# Fitting a nanobody to a greasy helix with a polar edge

A flat, oily patch on a protein is easy to cover but hard to grip. The site here, on a GrpB family protein from Bacillales, has that problem: leucines and a valine line its helices, while charged and polar groups sit among them and on the nearby loops. A binder must bury the greasy part without stranding the polar part. The binder is a nanobody of 113 residues. Every structure and every outcome below was computed; none was measured.

Target, which may be one domain of the full protein: MRKVDVEPWTTEWVMKYEAEAAMLRSIFTDQLLGIHHIGSTSVSAIGYAKPIIDILLLVRQIQDVPLYYESLRLAGYEPRGENGIAGREYFVKGHDQRTHHLHVYEPSHLQAVQHLLFRDYLIHHPLNARQYGELKRQLAALYPSDPAAYQQAKADHCQSIMNNAQQWKDMNPGG

Starting nanobody: EVQLVESGGGVVQPGGSLRLSCVASRIDYSLKNAAWYRQTPGNQRDWLATILRTGYDIYADSVKGRFTVSRDNAKNTVYLQMNSLRPEDTALYYCRDLEKQYWGQGTLVTVSS

The predicted pose of the binder on its target:
Amino acid sequence: MRKVDVEPWTTEWVMKYEAEAAMLRSIFTDQLLGIHHIGSTSVSAIGYAKPIIDILLLVRQIQDVPLYYESLRLAGYEPRGENGIAGREYFVKGHDQRTHHLHVYEPSHLQAVQHLLFRDYLIHHPLNARQYGELKRQLAALYPSDPAAYQQAKADHCQSIMNNAQQWKDMNPGG
Amino acid sequence: EVQLVESGGGVVQPGGSLRLSCVASRIDYSLKNAAWYRQTPGNQRDWLATILRTGYDIYADSVKGRFTVSRDNAKNTVYLQMNSLRPEDTALYYCRDLEKQYWGQGTLVTVSS
């Protein structure tokens, strides 16, 4: 059974991402078109997050990702297939003590860009980021041993953030 | 039904710059989320950059810092600004509509001394 623990944000999450990204580049080689730190551990203003490093990895062809399953398993990743999002390859690392989530897409997949838009919106809106972090603290206290209930309880707030992020871009001429 | 039309390709010296443009063939079709790709002979198309309708953009590592995607919604046009061009940037460049997955015919860029 996985626990729902949120921790204060720490620069160690950035260092863990960078180490993992370097290893993933060595596995995917020329298939890799881009790799990004996403999710709450990538946004310091959120202030609190589960200590799980979310990684977005862009590849040339999603149908070739199974060729890398053996290498990824040796690195501690368990393949989960699409896991609810068509056109994604999803991996988890750490079993019940989850350390990393890996999200693999082709660049044409709009969900991949939406992960980055969500992150970048919160980077540029620190009050909204802090409110999101506070909600997560409260929900972790309510559902300390129930990750599914935790995720369900924050779903409407996450959707509200994404709606605001999609409207926000008119004020960001560089991206 | 809708075709994308790329333009702005040509011959340029190494270190030079070019700006490519992409429009939809129908004036009533709003070009929303779009991406740029390129293709060299014998290879598959390589993704370069994506831009959302809002202007949010992301880049492949190979071109980050040299290429910039942008848009002008009043002209219903998406651009690719290419700076510091290298001989390996020689390719056929394509625009892609991500809402309906339309492609253009491509515009040729040649980087040669």

Both chains are numbered sequentially from the first residue shown, so nanobody positions may differ from standard antibody schemes. On the target, Leu110, Val113, Leu116 and Leu117 form the greasy surface, with Asp120 close by. Arg60, Pro107 and Ser108 lie on loops. Each trial is compared with the template, the best design so far.

## 1. Tyr56Phe

This substitution was in CDR2 of the nanobody. With Phe56 in place, binding to the target was predicted to be weaker than for the template, which stayed unchanged. Tyr56 lay against the target's Val113, Leu116, Leu117, Asp120 and Lys169, and hydrogen-bonded to Asp120 and the backbone of Leu116. The model could not place Phe56 reliably. Phenylalanine keeps the ring but lacks the hydroxyl, so lost hydrogen bonding is a likely reason.

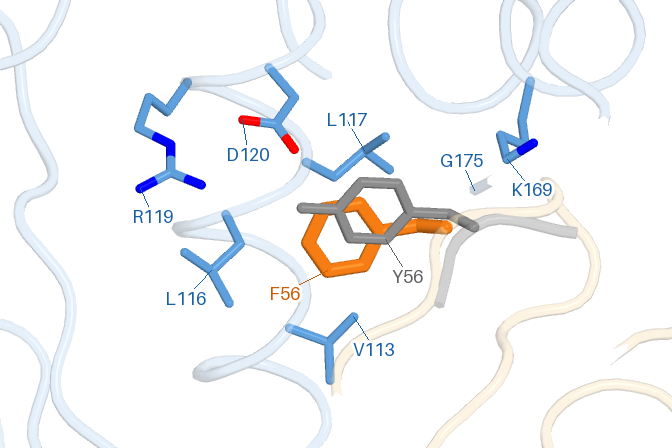
Tyr56Phe laid onto the earlier design's pose, with the old side chain in gray, the new one in orange and target residues including Leu116, Leu117 and Asp120 in blue. In every panel, a dashed line is a polar contact in that particular model; the text goes by what most predictions agree on, which may be fewer bonds.

## 2. Ile58Phe

The next substitution was also in CDR2. Taken on its own, Ile58Phe appeared to disfavor binding in the predictions, and it was not carried forward. Ile58 packed against Val113 and Leu116 of the target, while Phe58 had no dependable modeled position. Both side chains are hydrophobic, so the larger size of phenylalanine may be the difficulty.

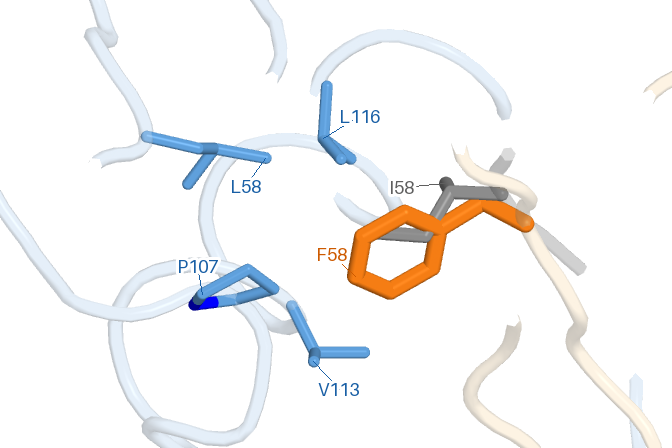
Ile58Phe beside the target's Leu58, Pro107, Val113 and Leu116.

## 3. Tyr56Met

Position 56 came up again, this time as methionine. The modeled complex suggested that Tyr56Met loosened binding relative to the template, so Tyr56 was retained. Its broad contacts and two hydrogen bonds were the features at stake, and the position of Met56 was left uncertain. Methionine is greasy enough for the leucines but has neither an aromatic ring nor a hydroxyl, which plausibly explains the loss.

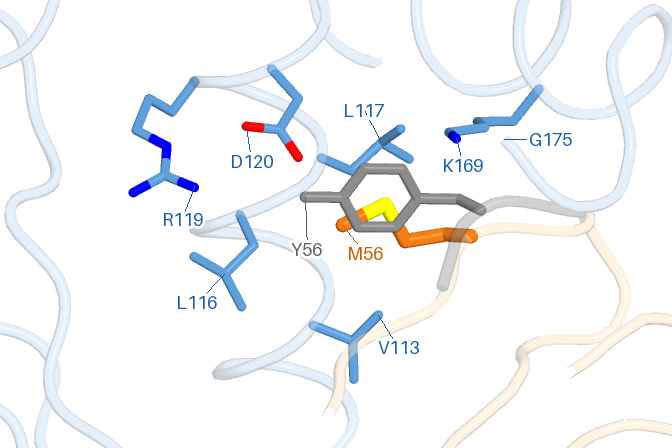
Tyr56Met near the target's Val113, Leu116, Leu117 and Asp120.

## 4. Thr54Ile

This CDR2 substitution exchanged a small, partly polar side chain for a larger, hydrophobic one. Binding-wise, the Thr54Ile variant was predicted to be greatly improved, and it became the new template. Thr54 had rested against the target's Lys169; Ile54 instead packed against Leu117 and Gln166. The added hydrophobic surface probably suits Leu117.

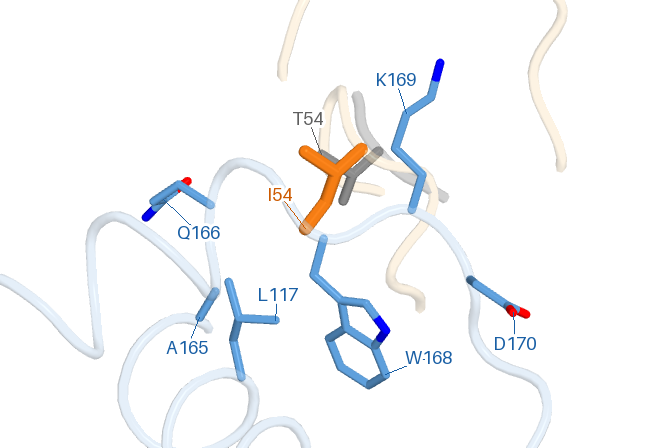
Thr54Ile near the target's Leu117, Gln166 and Lys169.

## 5. Tyr56Leu with Glu99Val

Two substitutions were made together, one in CDR2 and one in CDR3. There is reason to expect that the pair makes binding much weaker, and the template stayed as it was. In this template Tyr56 touched Met171 rather than Lys169, with its other contacts intact. Glu99 only grazed Leu110. Neither new side chain could be placed with confidence. Leucine cannot replace tyrosine's hydrogen bonds, a likely part of the problem, but the trial does not separate the two changes.

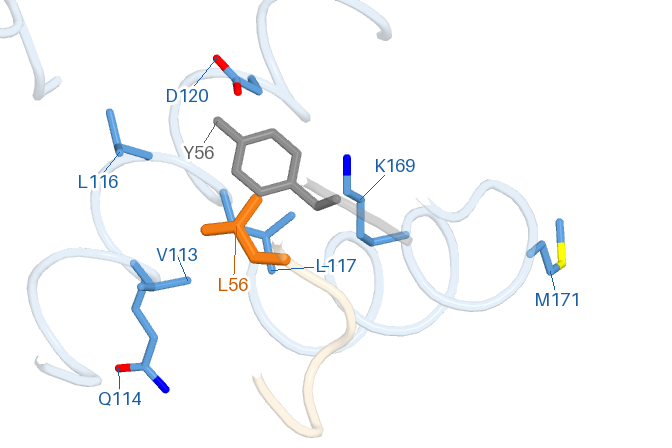
Tyr56Leu near the target's Val113, Leu116, Leu117, Asp120 and Met171.

## 6. Ile54Thr with Leu98Ile

This pair restored the original threonine at position 54 and altered a CDR3 leucine. With both in place, binding to the target was predicted to be weaker than for the template, so neither was kept. Thr54 still touched Gln166 but lost Leu117; Ile98 still touched Ser108 but lost Leu110. Less greasy contact may account for the result. Trial 4 makes the change at position 54 a reasonable suspect, though the pair leaves the shares unresolved.

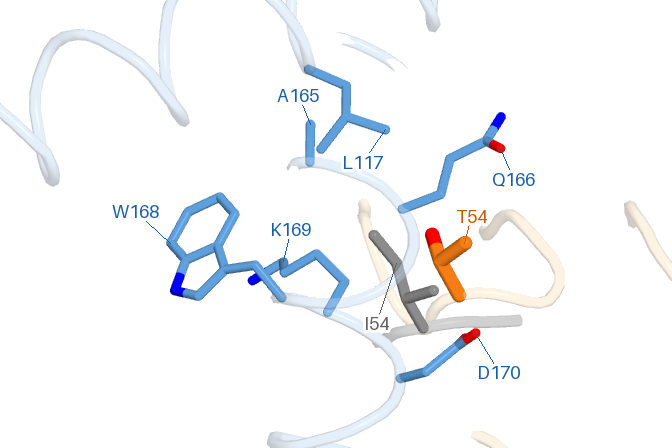
Ile54Thr near the target's Leu117 and Gln166.

## 7. Tyr56Gln

Here the aromatic residue at position 56 gave way to a polar, uncharged one. Taken on its own, Tyr56Gln appeared to disfavor binding strongly in the predictions, and the template was unchanged. Glutamine can form hydrogen bonds, but the model gave no trustworthy position for it. The likely shortfall is its lack of an aromatic, hydrophobic surface to set against Val113, Leu116 and Leu117.

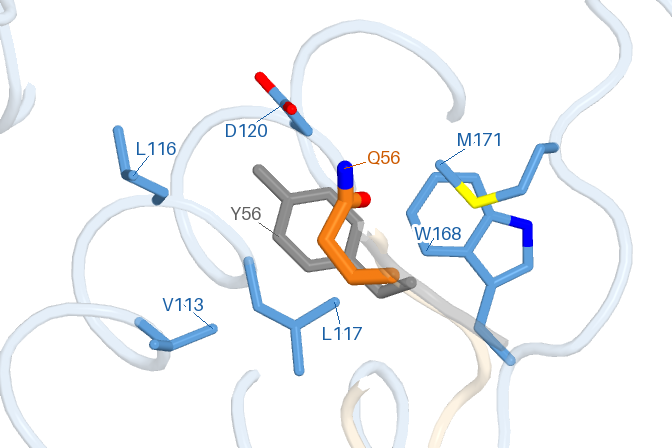
Tyr56Gln laid onto the earlier design's pose, near the target's Val113, Leu116, Leu117 and Asp120.

## 8. Leu52His

This trial put a more polar ring at a CDR2 position facing the helix. The modeled complex suggested that Leu52His loosened binding relative to the template, and Leu52 stayed. His52 kept the contact with Val113 and added Leu110. Elsewhere, Thr50 gained a hydrogen bond to the backbone of Pro107 and Ile58 moved from Leu116 to Pro107, but Tyr56 lost its bond to the backbone of Leu116. Histidine's polarity may suit this greasy spot poorly, and the extra contacts evidently did not compensate.

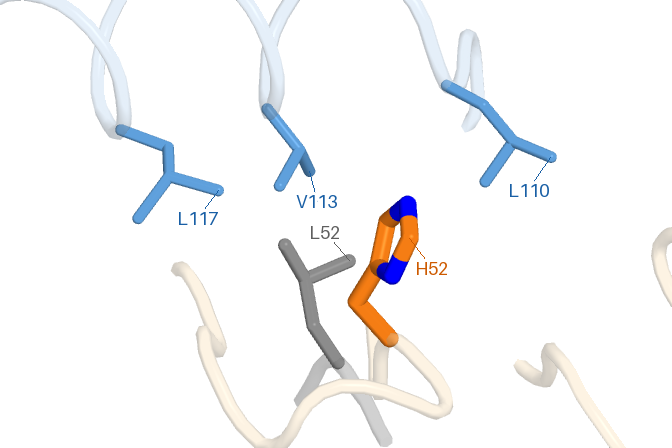
Leu52His near the target's Leu110, Val113 and Leu117.

## 9. Asp57Leu with Leu98Ile

Leu98Ile returned, now paired with a CDR2 change. Binding-wise, the double variant was predicted to be improved, and both substitutions entered the template. Neither Asp57 nor Leu57 had a lasting contact with the target. Ile98 kept Ser108 and gave up Leu110, while the nanobody's Tyr37 and Arg96 each gained a hydrogen bond to Ser108. Those bonds may have helped, but credit cannot be divided between the two substitutions.

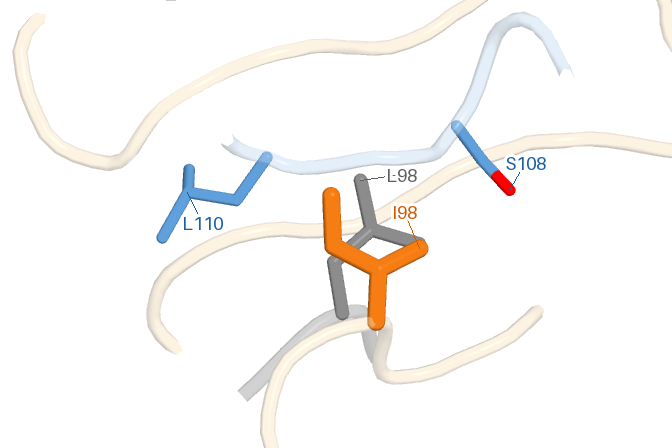
Leu98Ile near the target's Ser108 and Leu110.

## 10. Gln101Gly

This CDR3 substitution removed a whole side chain. There is reason to expect that Gln101Gly makes binding weaker, so Gln101 remained. Neither residue held a stable contact with the target, and no contact changed elsewhere. The modeled interface therefore does not explain the result.

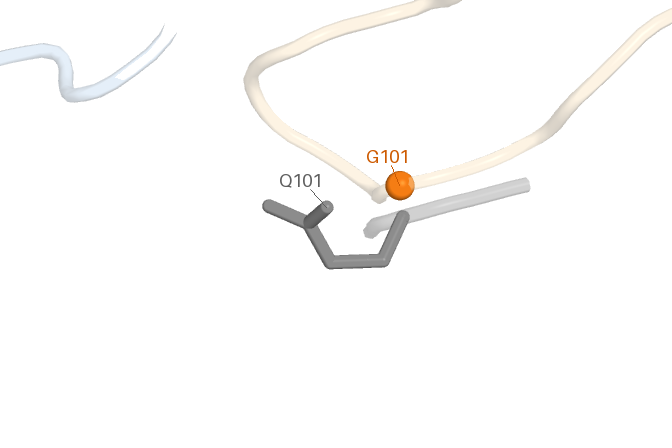
Gln101Gly, with no target residue close enough to be drawn.

## 11. Tyr56Arg with Ile98Arg

Two positive charges were introduced together, in CDR2 and CDR3. With both arginines in place, binding was predicted to be much weaker than for the template, which was left alone. Tyr56 had its usual packing and two hydrogen bonds, and Ile98 touched Ser108. Neither arginine settled into a reliable position. Placing charge against a largely greasy surface is a plausible cost, even with Asp120 nearby, but the trial cannot say which arginine mattered more.

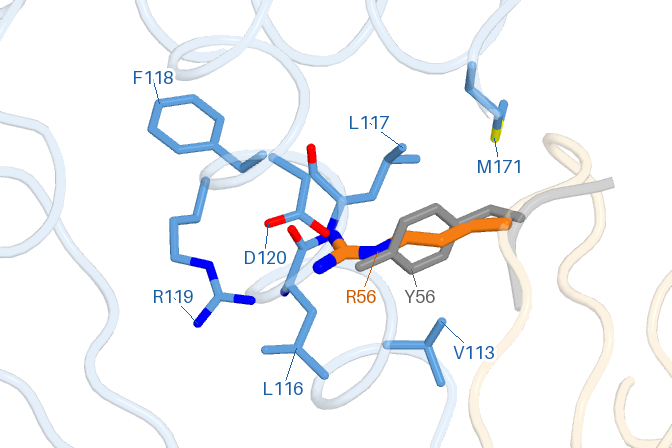
Tyr56Arg laid onto the earlier design's pose, near the target's Val113, Leu116, Leu117 and Asp120.

## 12. Ile58Phe

The substitution from trial 2 was repeated on the newer template. Taken on its own, Ile58Phe appeared to disfavor binding strongly in the predictions, and it was again left out. Ile58 now packed against Leu116 alone, and Phe58 once more lacked a convincing placement. As before, the bulk of phenylalanine is the simplest suspect.

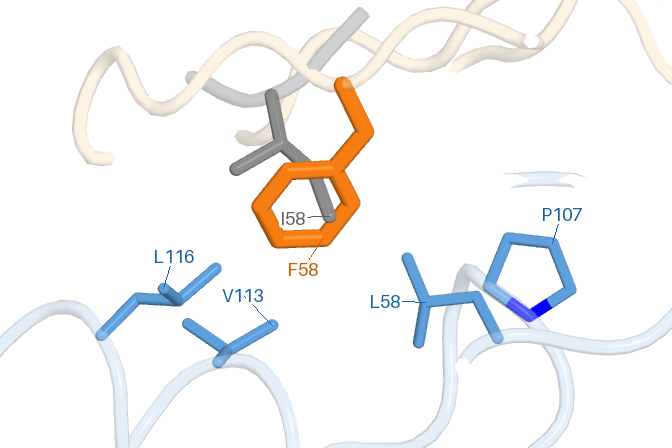
Ile58Phe on the newer template, near the target's Leu58, Pro107, Val113 and Leu116.

## 13. Asn33Asp

This CDR1 substitution turned a neutral side chain into a negatively charged one of similar size. The modeled complex suggested that Asn33Asp loosened binding greatly, so Asn33 stayed. Its light contact with Leu110 disappeared, as did Arg96's hydrogen bond to Ser108. Other contacts were gained: Trp47 with Leu58, Ile58 with Val113, and a salt bridge from Asp61 to the target's Arg25. A negative charge near greasy Leu110 is a likely penalty.

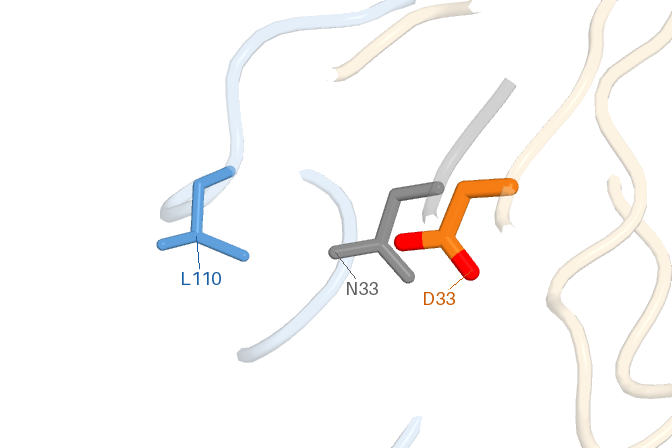
Asn33Asp near the target's Leu110.

## 14. Tyr59Gln

This substitution replaced an aromatic residue in CDR2 with a polar one. Binding-wise, the Tyr59Gln variant was predicted to be greatly improved, and it became the template. Neither side chain had a steady contact with the target. Elsewhere, Thr50 gained a hydrogen bond to the backbone of Pro107, and Ile58 gained packing against Val113. These may contribute, but they do not show how position 59 exerts its effect.

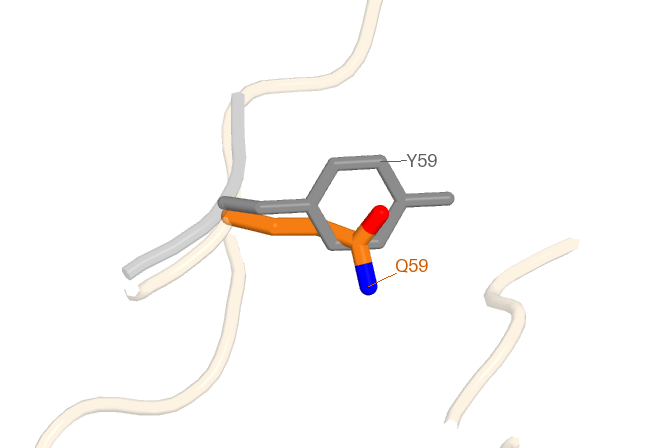
Tyr59Gln, with no target residue close enough to be drawn.

## 15. Thr50Asn

Position 50, also in CDR2, was changed to a more polar residue. There is reason to expect that Thr50Asn makes binding much weaker, and Thr50 was kept. Asn50 preserved the hydrogen bond to the backbone of Pro107 and added one to Ser108, but lost the packing against Val113. Ile54 also lost Leu117 and Gln166, and Tyr56 lost Val113. Asparagine's greater polarity probably fits poorly beside Val113.

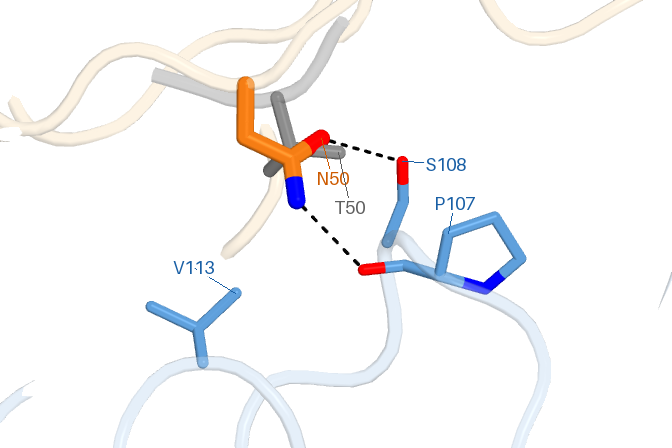
Thr50Asn near the target's Pro107, Ser108 and Val113.

## 16. Tyr56Phe

The first substitution was tried again on the current template. With Phe56 in place, binding to the target was predicted to be weaker than for the template, so Tyr56 stayed. This time the ring was placed clearly: it kept all its packing against Val113, Leu116, Leu117, Asp120 and Met171, while both hydrogen bonds vanished. That points to the missing hydroxyl as the likely cause.

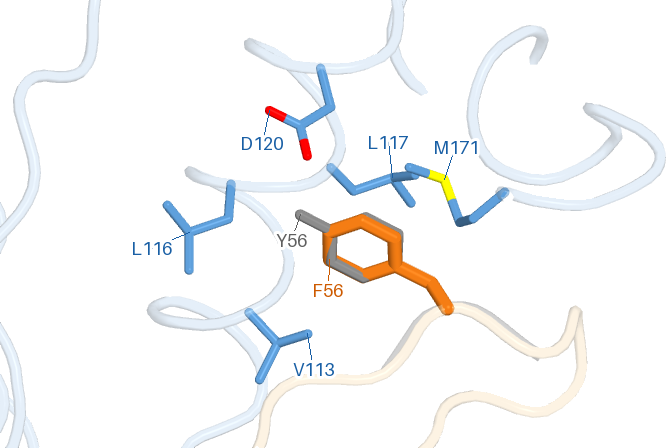
Tyr56Phe on the current template, near the target's Val113, Leu116, Leu117, Asp120 and Met171.

## The final design

The best design was the template from trial 14, carrying Thr54Ile, Asp57Leu, Tyr59Gln and Leu98Ile. Its binding was predicted to be far stronger than that of the starting nanobody.

Final nanobody: EVQLVESGGGVVQPGGSLRLSCVASRIDYSLKNAAWYRQTPGNQRDWLATILRIGYLIQADSVKGRFTVSRDNAKNTVYLQMNSLRPEDTALYYCRDIEKQYWGQGTLVTVSS

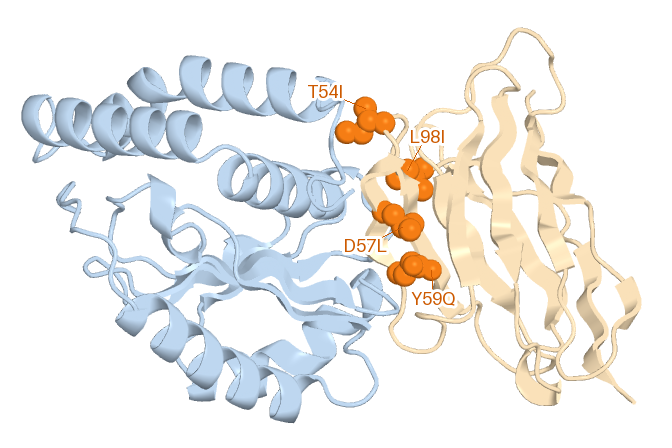
The whole final complex, with the target in pale blue, the nanobody in pale orange and the side chains that differ from the start as orange spheres.

## What this target wants from a binder

The predictions favor a CDR2 that is mostly greasy, with hydrogen bonds at chosen points. Position 56 carries the most contacts and wants tyrosine: ring and hydroxyl together. Phenylalanine, methionine and glutamine each fared worse alone, as did leucine and arginine within pairs.

Around it, the predictions favor isoleucine at 54, facing Leu117, and isoleucine rather than phenylalanine at 58. Leucine suits 52 better than histidine, and threonine suits 50 better than asparagine, since it can both pack against Val113 and bond to the backbone of Pro107.

At the edges, position 33 should stay neutral rather than become aspartate. Isoleucine at 98 is acceptable alongside Leu57, but its own effect was never isolated. Glutamine is favored at both 59 and 101, for reasons the contacts leave open. The salt bridge from the nanobody's Asp46 to Arg60 and the packing of Trp47 against Pro107 also belong to the final interface, though neither residue was varied.

What to avoid is charge or added polarity against the greasy helix, excess bulk at 58, and any trade that costs Tyr56 its hydrogen bonds. A new contact is no guarantee of tighter predicted binding: His52, Asp33 and Asn50 all came with some, and all fared worse.